The target is a thioesterase domain-containing protein from the mimosoid clade.

Target sequence: MEESKAQERVEQWIRRSSKGEIGHEAEVEATKDLRLLKIHKGFVLCDFLIHYGVSDESGKRHEGAMATLLDIIGSLTAFSFTAHEQTTVSLSVSCYSKPNLQEVVEIEGKAMAEQGRMTSVRVEVRTKHDRQIVALGIMWMAHAPPKNAAPQINKSISPKL

Starting minibinder: MKKIFKYLFIVQYEDEDGNEKEAFVLFTPIDEEDEDGNPIKTLEMRLLNLDVLDDLLEHYDISTSSLIQAYENIDDDEDGTYVLVFRRR

The two are predicted to dock like this:
Amino acid sequence: MEESKAQERVEQWIRRSSKGEIGHEAEVEATKDLRLLKIHKGFVLCDFLIHYGVSDESGKRHEGAMATLLDIIGSLTAFSFTAHEQTTVSLSVSCYSKPNLQEVVEIEGKAMAEQGRMTSVRVEVRTKHDRQIVALGIMWMAHAPPKNAAPQINKSISPKL
Amino acid sequence: MKKIFKYLFIVQYEDEDGNEKEAFVLFTPIDEEDEDGNPIKTLEMRLLNLDVLDDLLEHYDISTSSLIQAYENIDDDEDGTYVLVFRRR
């Protein structure tokens, strides 16, 4: 019930963002040619064509576009799991390779854990033809508590480092 | 965290009541190697002050994508604090 509605929302979001109808300019460019393949609670699988708009001057995948794409897929994955809009509290993107222009990659998001308001998501990017690892994203997402609820965050990353 | 000062962002915005709000975002680039010795570039982004999280959720135009884009547009490898100012859209 709630799961199927969340899945529809994710599906619609991807379709609209890739057409430039919603989202920030960086999000629109990062989702151009993004195609949803499979979705269920806490799981999103897409493929994506490496196009010029996400390539650097050498024709290789732009690192910022990859991080943007991983954040998007991770956010959609978290939404498919919790049915709540969330914001990224931390994102770690490790880039193992740079696929060429016109290569197709598969992007797989999995919700890994939930702790209070926080949801952990893992996003893997692999080339479609030979399954070579391209990038890995590790994310923590948070959603707002009900407005009348007391704050529940016990620890945060703080500038007092 | 050798380049922490270059990658500290102070994100400033104004809520609906006109109150000034700040978020502190730390970007940490890390050079690593895989098991075969090939270089891996890792970028970490962290929101350091979670007490503004509810305000960030209400101001949708402050997004992780826009922060990553701002980070990628830094040309120099200088120490410093970068201030990003967002307005309601």
């Amino acid at each position: 019930m709630e799961e199927s509605k969340a899945q529809e929302r994710v599906e619609q979001w991807i379709r609209r963002s890739s057409k430039g109808e919603i989202g920030h300019e960086a999000e629109v460019e990062a989702t151009k040619d993004l195609r949803l393949l499979k979705i269920h609670k806490g799981f999103v699988l897409c493929d994506f064509l490496i196009h010029y708009g996400v390539s650097d001057e050498s024709g290789k995948r732009h690192e910022g576009a990859m991080a943007t794409l991983l954040d998007i897929i991770g956010s959609l994955t978290a939404f498919s799991f919790t049915a709540h809009e969330q914001t990224t509290v931390s994102l770690s993107v490790s880039c193992y390779s740079k696929p060429n222009l016109q290569e197709v990659v598969e992007i797989e998001g999995k919700a890994m854990a939930e702790q209070g308001r926080m949801t952990s998501v893992r996003v893997e990017v692999r080339t479609k033809h030979d399954r070579q690892i391209v990038a890995l994203g590790i994310m923590w997402m948070a959603h707002a508590p009900p407005k009348n609820a007391a704050p529940q965050i016990n620890k945060s990353i703080s500038p007092k480092l | 965290m050798k380049k922490i000062f270059k990658y500290l962002f102070i994100v400033q915005y104004e809520d609906e009541d006109g109150n000034e709000k700040e978020a502190f975002v730390l970007f940490t680039p890390i050079d690593e190697e895989d098991e075969d010795g090939n270089p891996i570039k890792t970028l970490e982004m962290r929101l350091l002050n979670l007490d503004v999280l509810d305000d960030l959720l209400e101001h949708y135009d402050i997004s992780t994508s826009s922060l990553i884009q701002a980070y990628e547009n830094i040309d120099d490898d200088e120490d410093g604090t970068y201030v990003l100012v967002f307005r309601r859209r």

Every structure and binding outcome here is a prediction, with no experimental measurement behind it.

What does Y60L+S65T+Q69E, in a binder loop and helix 2, do to the starting design?

Result: Predicted affinity increases greatly, and this becomes the working design. Binder Thr65 keeps serine's hydrogen bond to target Glu27 and, with its extra methyl group, also rests against His24 and Ala26. Binder Glu69 hydrogen-bonds to target His24, whereas glutamine only grazed Ala26. Binder position 60 makes no lasting contact either way. The pose shifts, linking binder Tyr71, Glu72 and Asp77 to target Glu63, the Ala65 backbone and Lys60, respectively. Helix 2 seems better seated, though no single substitution can take the credit.

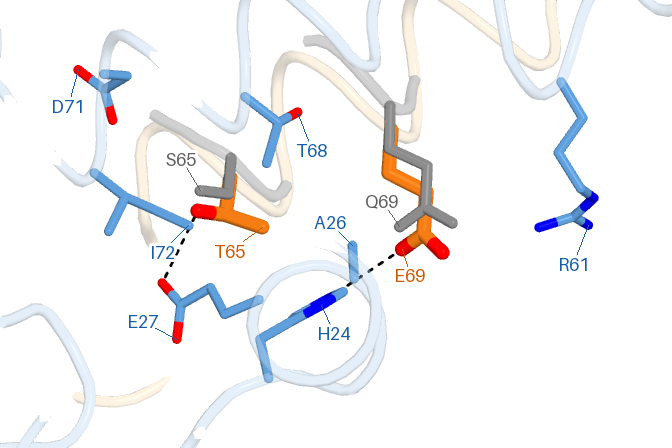
S65T+Q69E near target His24, Ala26 and Glu27, with old side chains gray, new ones orange and target residues blue. These views use one predicted model apiece and draw its polar contacts as dashes; only those that persist from model to model count as bonds in the text.

How does M45E+D54Y+H59D, spanning strand 3, helix 1 and a loop, compare with the working design?

Result: It is predicted to be very damaging, and no reliable pose emerges. Binder Met45 normally lies against target Thr88 and Leu91, where burying a charge is probably costly. Tyrosine cannot reproduce binder Asp54's salt bridge to target Arg117, while binder His59 has no stable contact to lose.

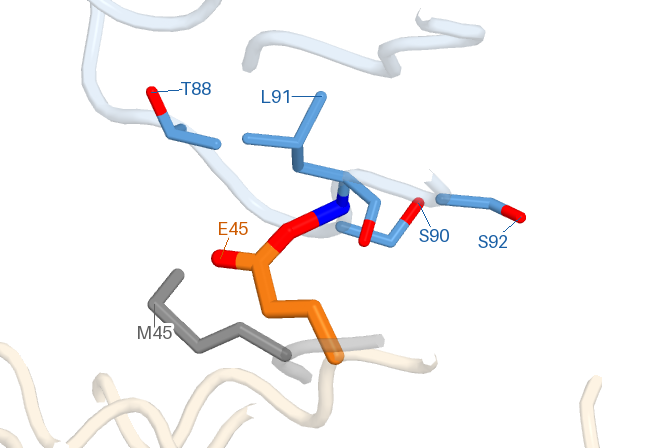
M45E beside target Thr88 and Leu91.

What if R46Y+E69K removes a positive charge from strand 3 and adds one to helix 2?

Result: Predicted affinity decreases sharply. Binder Tyr46 touches target Ser90 as arginine did, but binder Lys69 loses the hydrogen bond to target His24. In the shifted pose, binder Leu50 gains contact with target Val89, while the links to target Glu63 and Lys60 disappear. The charge reversal is a plausible but unisolated cause.

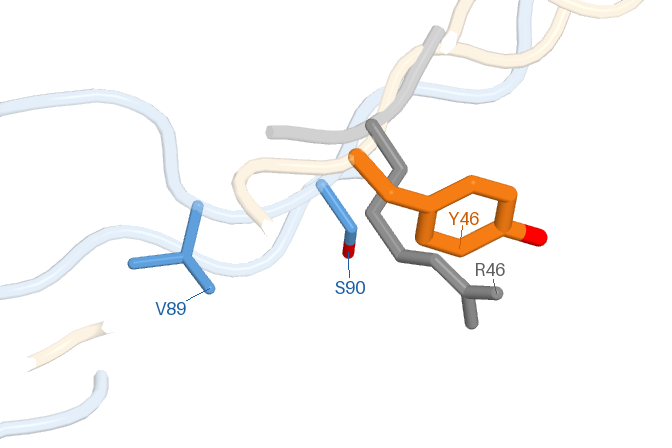
R46Y beside target Val89 and Ser90.

What comes of shortening helical side chains with L53S+L57V+E72S?

Result: This step is predicted to impair binding severely, leaving the binder's placement uncertain. In the working design, Leu53 covers target Val89 and Ala142, and binder Leu57 meets target Thr87 and His143. Binder Glu72 hydrogen-bonds to the backbone of target Ala65. Shorter side chains probably fall short of these partners.

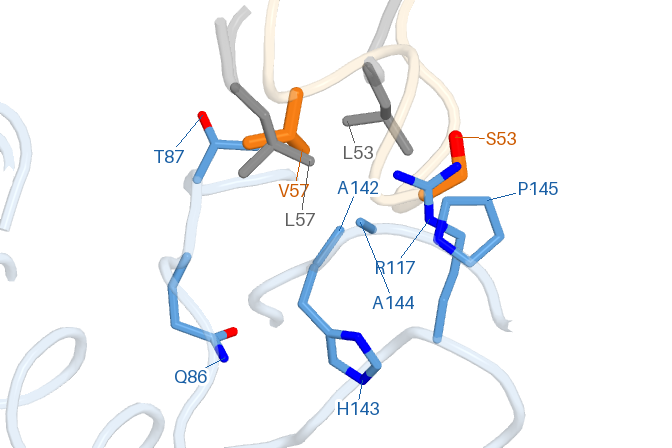
L53S+L57V overlaid on the earlier pose, near target Thr87, Ala142 and His143.

How does strand 3 respond to I40R+E44R+L47I?

Result: The combination is predicted to be strongly deleterious. Binder Arg40 adds a hydrogen bond to target Tyr96, and binder Ile47 preserves leucine's contacts with target Val89. However, binder Arg44 only brushes target Ser92, against which glutamate rested, and the pose moves, losing the bonds to target Glu63, Ala65 and Lys60. A local gain apparently cannot repay losses elsewhere.

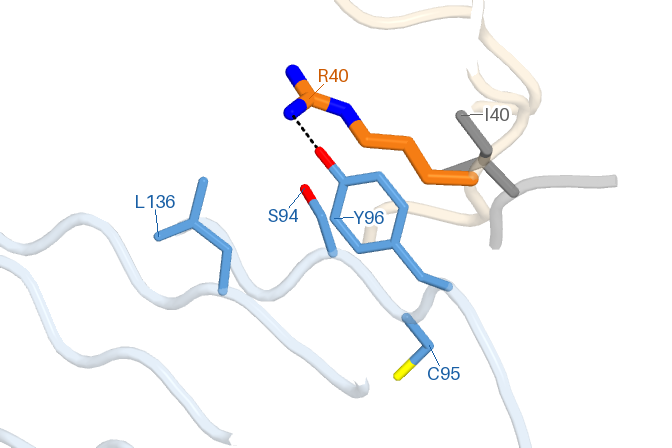
I40R beside target Ser94 and Tyr96.

What about L50S+L57V, in helix 1 and the loop before it?

Result: Predicted affinity decreases markedly. Binder Leu50's faint contact with target Val89 vanishes, and binder Val57 no longer holds target Thr87 and His143. The binder shifts, also losing its hydrogen bond to target Thr88 and its salt bridge to target Lys60. Valine is shorter than leucine and less suited to helices, which may contribute.

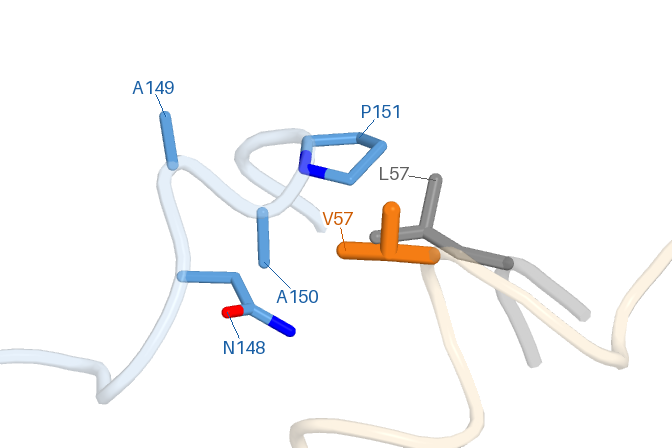
L57V with the old binder overlaid on the new pose, near target Asn148, Ala149, Ala150 and Pro151.

What happens when L56D+E58A moves a negative charge along helix 1?

Result: It is predicted to be highly damaging, with no dependable pose. Binder Leu56 only skims target Thr87 and Lys160, and binder Glu58 has no steady partner on the target, so the contacts do not explain this. Aspartate might destabilize the helix.

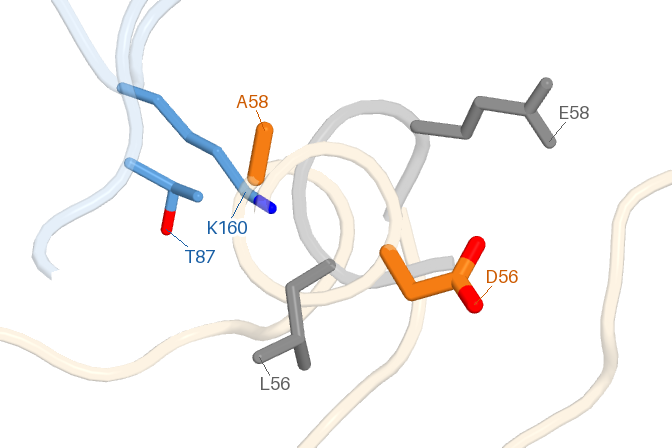
L56D+E58A superimposed on the earlier pose, near target Thr87 and Lys160.

Where does L43K+L50F, in strand 3 and the following loop, lead?

Result: Predicted affinity decreases steeply, and the complex cannot be placed with confidence. Binder Leu43 pairs with target Val93 through a backbone hydrogen bond. Lysine could too, but its charge may suit these nonpolar surroundings poorly. Binder Phe50 also brings bulk where leucine scarcely reached target Val89.

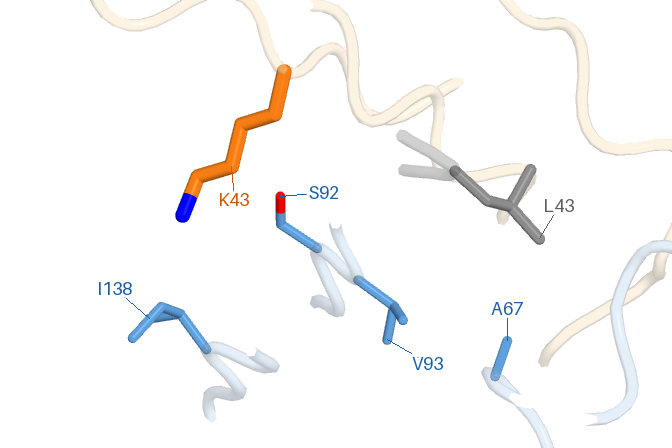
L43K overlaid on the earlier pose, near target Ala67 and Val93.

Suppose asparagine enters strand 3 and both helices, as T42N+L57N+T65N: what follows?

Result: Binding is predicted to be greatly impaired, and no clear pose forms. Binder Thr42 and Thr65 normally both touch and hydrogen-bond to target Ser94 and Glu27, respectively. Asparagine is also polar but differently shaped, and it is probably a poor stand-in for binder Leu57's hydrophobic surface.

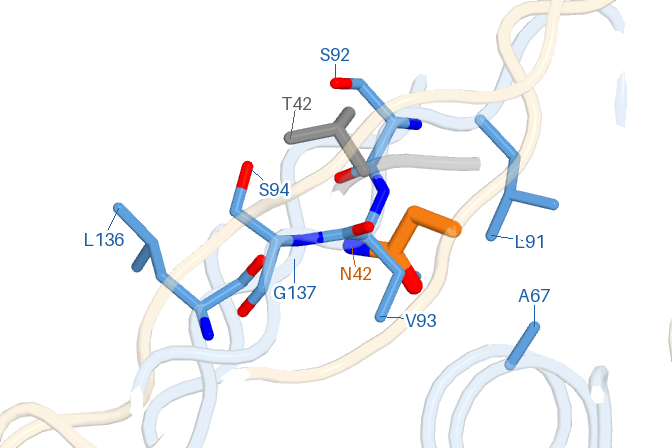
T42N set on the earlier pose, near target Ser92 and Ser94.

How do the hydrophobic exchanges M45L+L47W fare in strand 3?

Result: They are predicted to be severely deleterious, without a trustworthy pose. Binder Met45 and Leu47 supply backbone pairing and packing at target Leu91 and Val89, respectively. Branched leucine or bulky tryptophan may keep the strands apart, suggesting that shape matters alongside hydrophobicity.

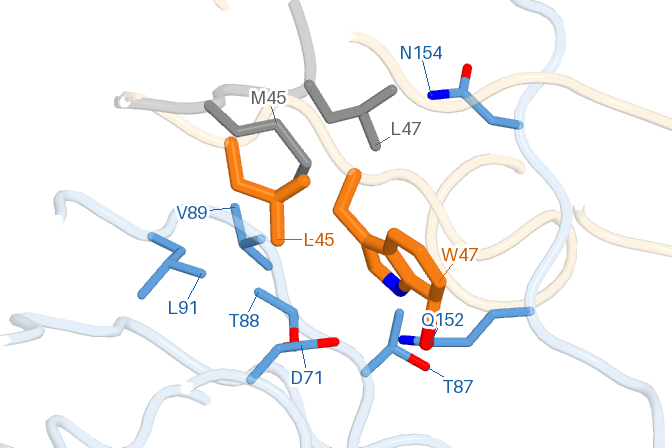
M45L+L47W near target Thr88, Val89 and Leu91.

What does L43K do in different company, as L43K+R46T+E69I?

Result: Predicted affinity decreases heavily, with the pose unresolved. Binder Lys43 again puts charge near target Val93, binder Thr46 offers less reach toward target Ser90, and binder Ile69's side chain cannot hydrogen-bond to target His24. The recurring lysine is suspect, but it is not tested alone.

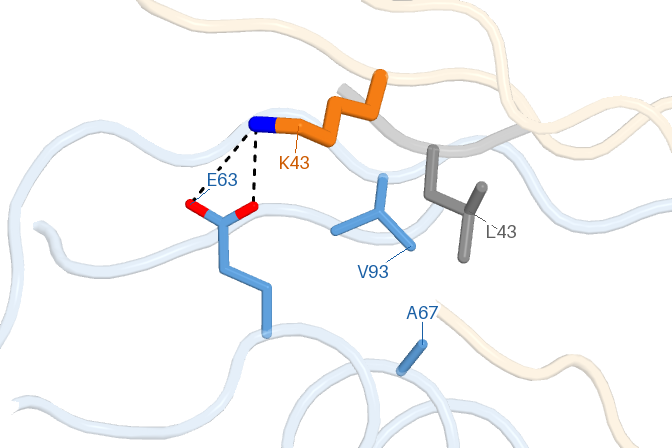
L43K near target Glu63, Ala67 and Val93.

What is the effect of T42L+T64K, in strand 3 and helix 2?

Result: The pair is predicted to impair binding badly and yields no convincing pose. Binder Thr42 normally hydrogen-bonds to target Ser94, which leucine's side chain cannot do. Binder Thr64 bonds to target Thr88 and nestles against Asp71; lysine may be too long there, despite its complementary charge.

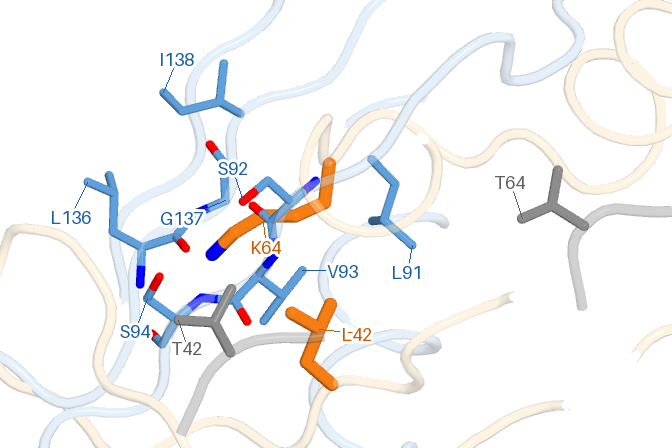
T42L+T64K overlaid on the earlier pose, with target Leu91, Ser92 and Ser94.

What if only loops change, through H59Y+I74Q+D77T?

Result: This step is predicted to be very damaging, and the docking is uncertain. Threonine cannot keep binder Asp77's salt bridge to target Lys60. Binder Ile74 hardly meets that lysine and binder His59 has no lasting target contact, so the contacts offer only a partial explanation.

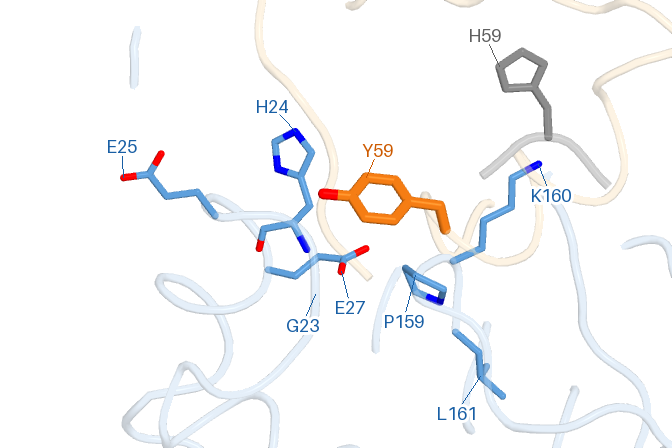
H59Y superimposed on the earlier pose, near target His24, Glu27 and Lys160.

How do the helices take D54E+L57V+E69R?

Result: Predicted affinity decreases greatly, with no settled pose. Binder Glu54 keeps its charge but may alter the geometry of the bridge to target Arg117. Binder Val57 probably packs less well against target Thr87 and His143, and binder Arg69 replaces target His24's acidic partner with a base.

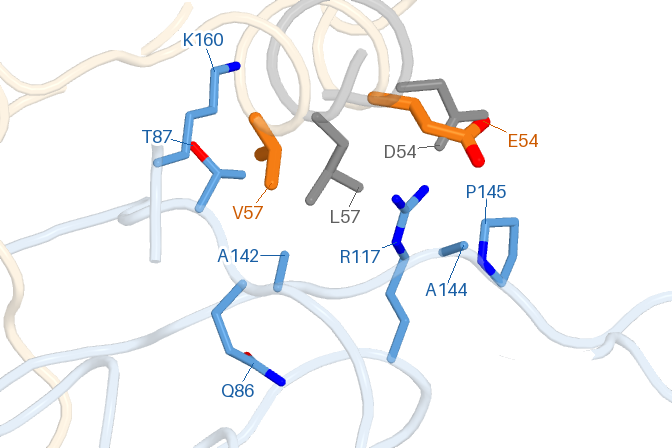
D54E+L57V set on the earlier pose, near target Thr87 and Arg117.

What does P29V+R46E bring to strands 2 and 3?

Result: It is predicted to be beneficial and becomes the working design. Binder Glu46 touches target Ser90 as arginine did, and binder position 29 still has no steady target contact. Elsewhere, binder Lys41 gains a salt bridge to target Glu63, while binder Leu47 loses its packing on target Val89 but keeps the backbone bond. Valine may make a more regular strand than proline, although the two substitutions cannot be separated.

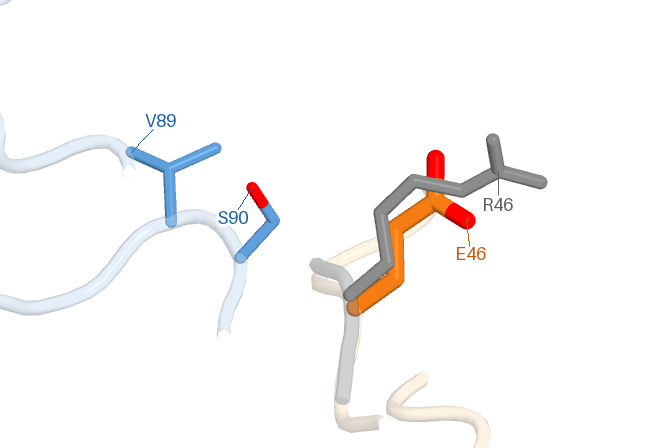
R46E beside target Val89 and Ser90.

The best design overall carries P29V+R46E+Y60L+S65T+Q69E and is predicted to bind far better than the start.

Final sequence: MKKIFKYLFIVQYEDEDGNEKEAFVLFTVIDEEDEDGNPIKTLEMELLNLDVLDDLLEHLDISTTSLIEAYENIDDDEDGTYVLVFRRR

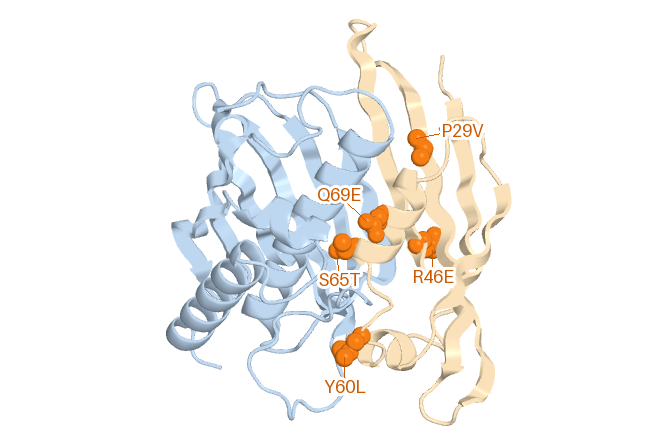
The final complex, with the target pale blue, the binder pale orange and the substituted side chains as orange spheres.

What, then, does this target want? The predictions favor a binder strand whose Lys41, Leu43, Met45 and Leu47 pair backbones with target Cys95, Val93, Leu91 and Val89, with the lysine also reaching target Glu63. In helix 1, they favor leucines at binder positions 53 and 57 for packing, and Asp54 opposite target Arg117. Compact threonines at binder positions 42, 64 and 65 serve target Ser94, Thr88 and Glu27, while glutamates at binder positions 69 and 72 engage target His24 and the Ala65 backbone.

The predictions disfavor charge or extra bulk at the strand's hydrophobic positions, shortened helix 1 leucines, and basic or nonpolar residues at binder position 69. Because every step combines substitutions, these preferences remain inferences about individual positions.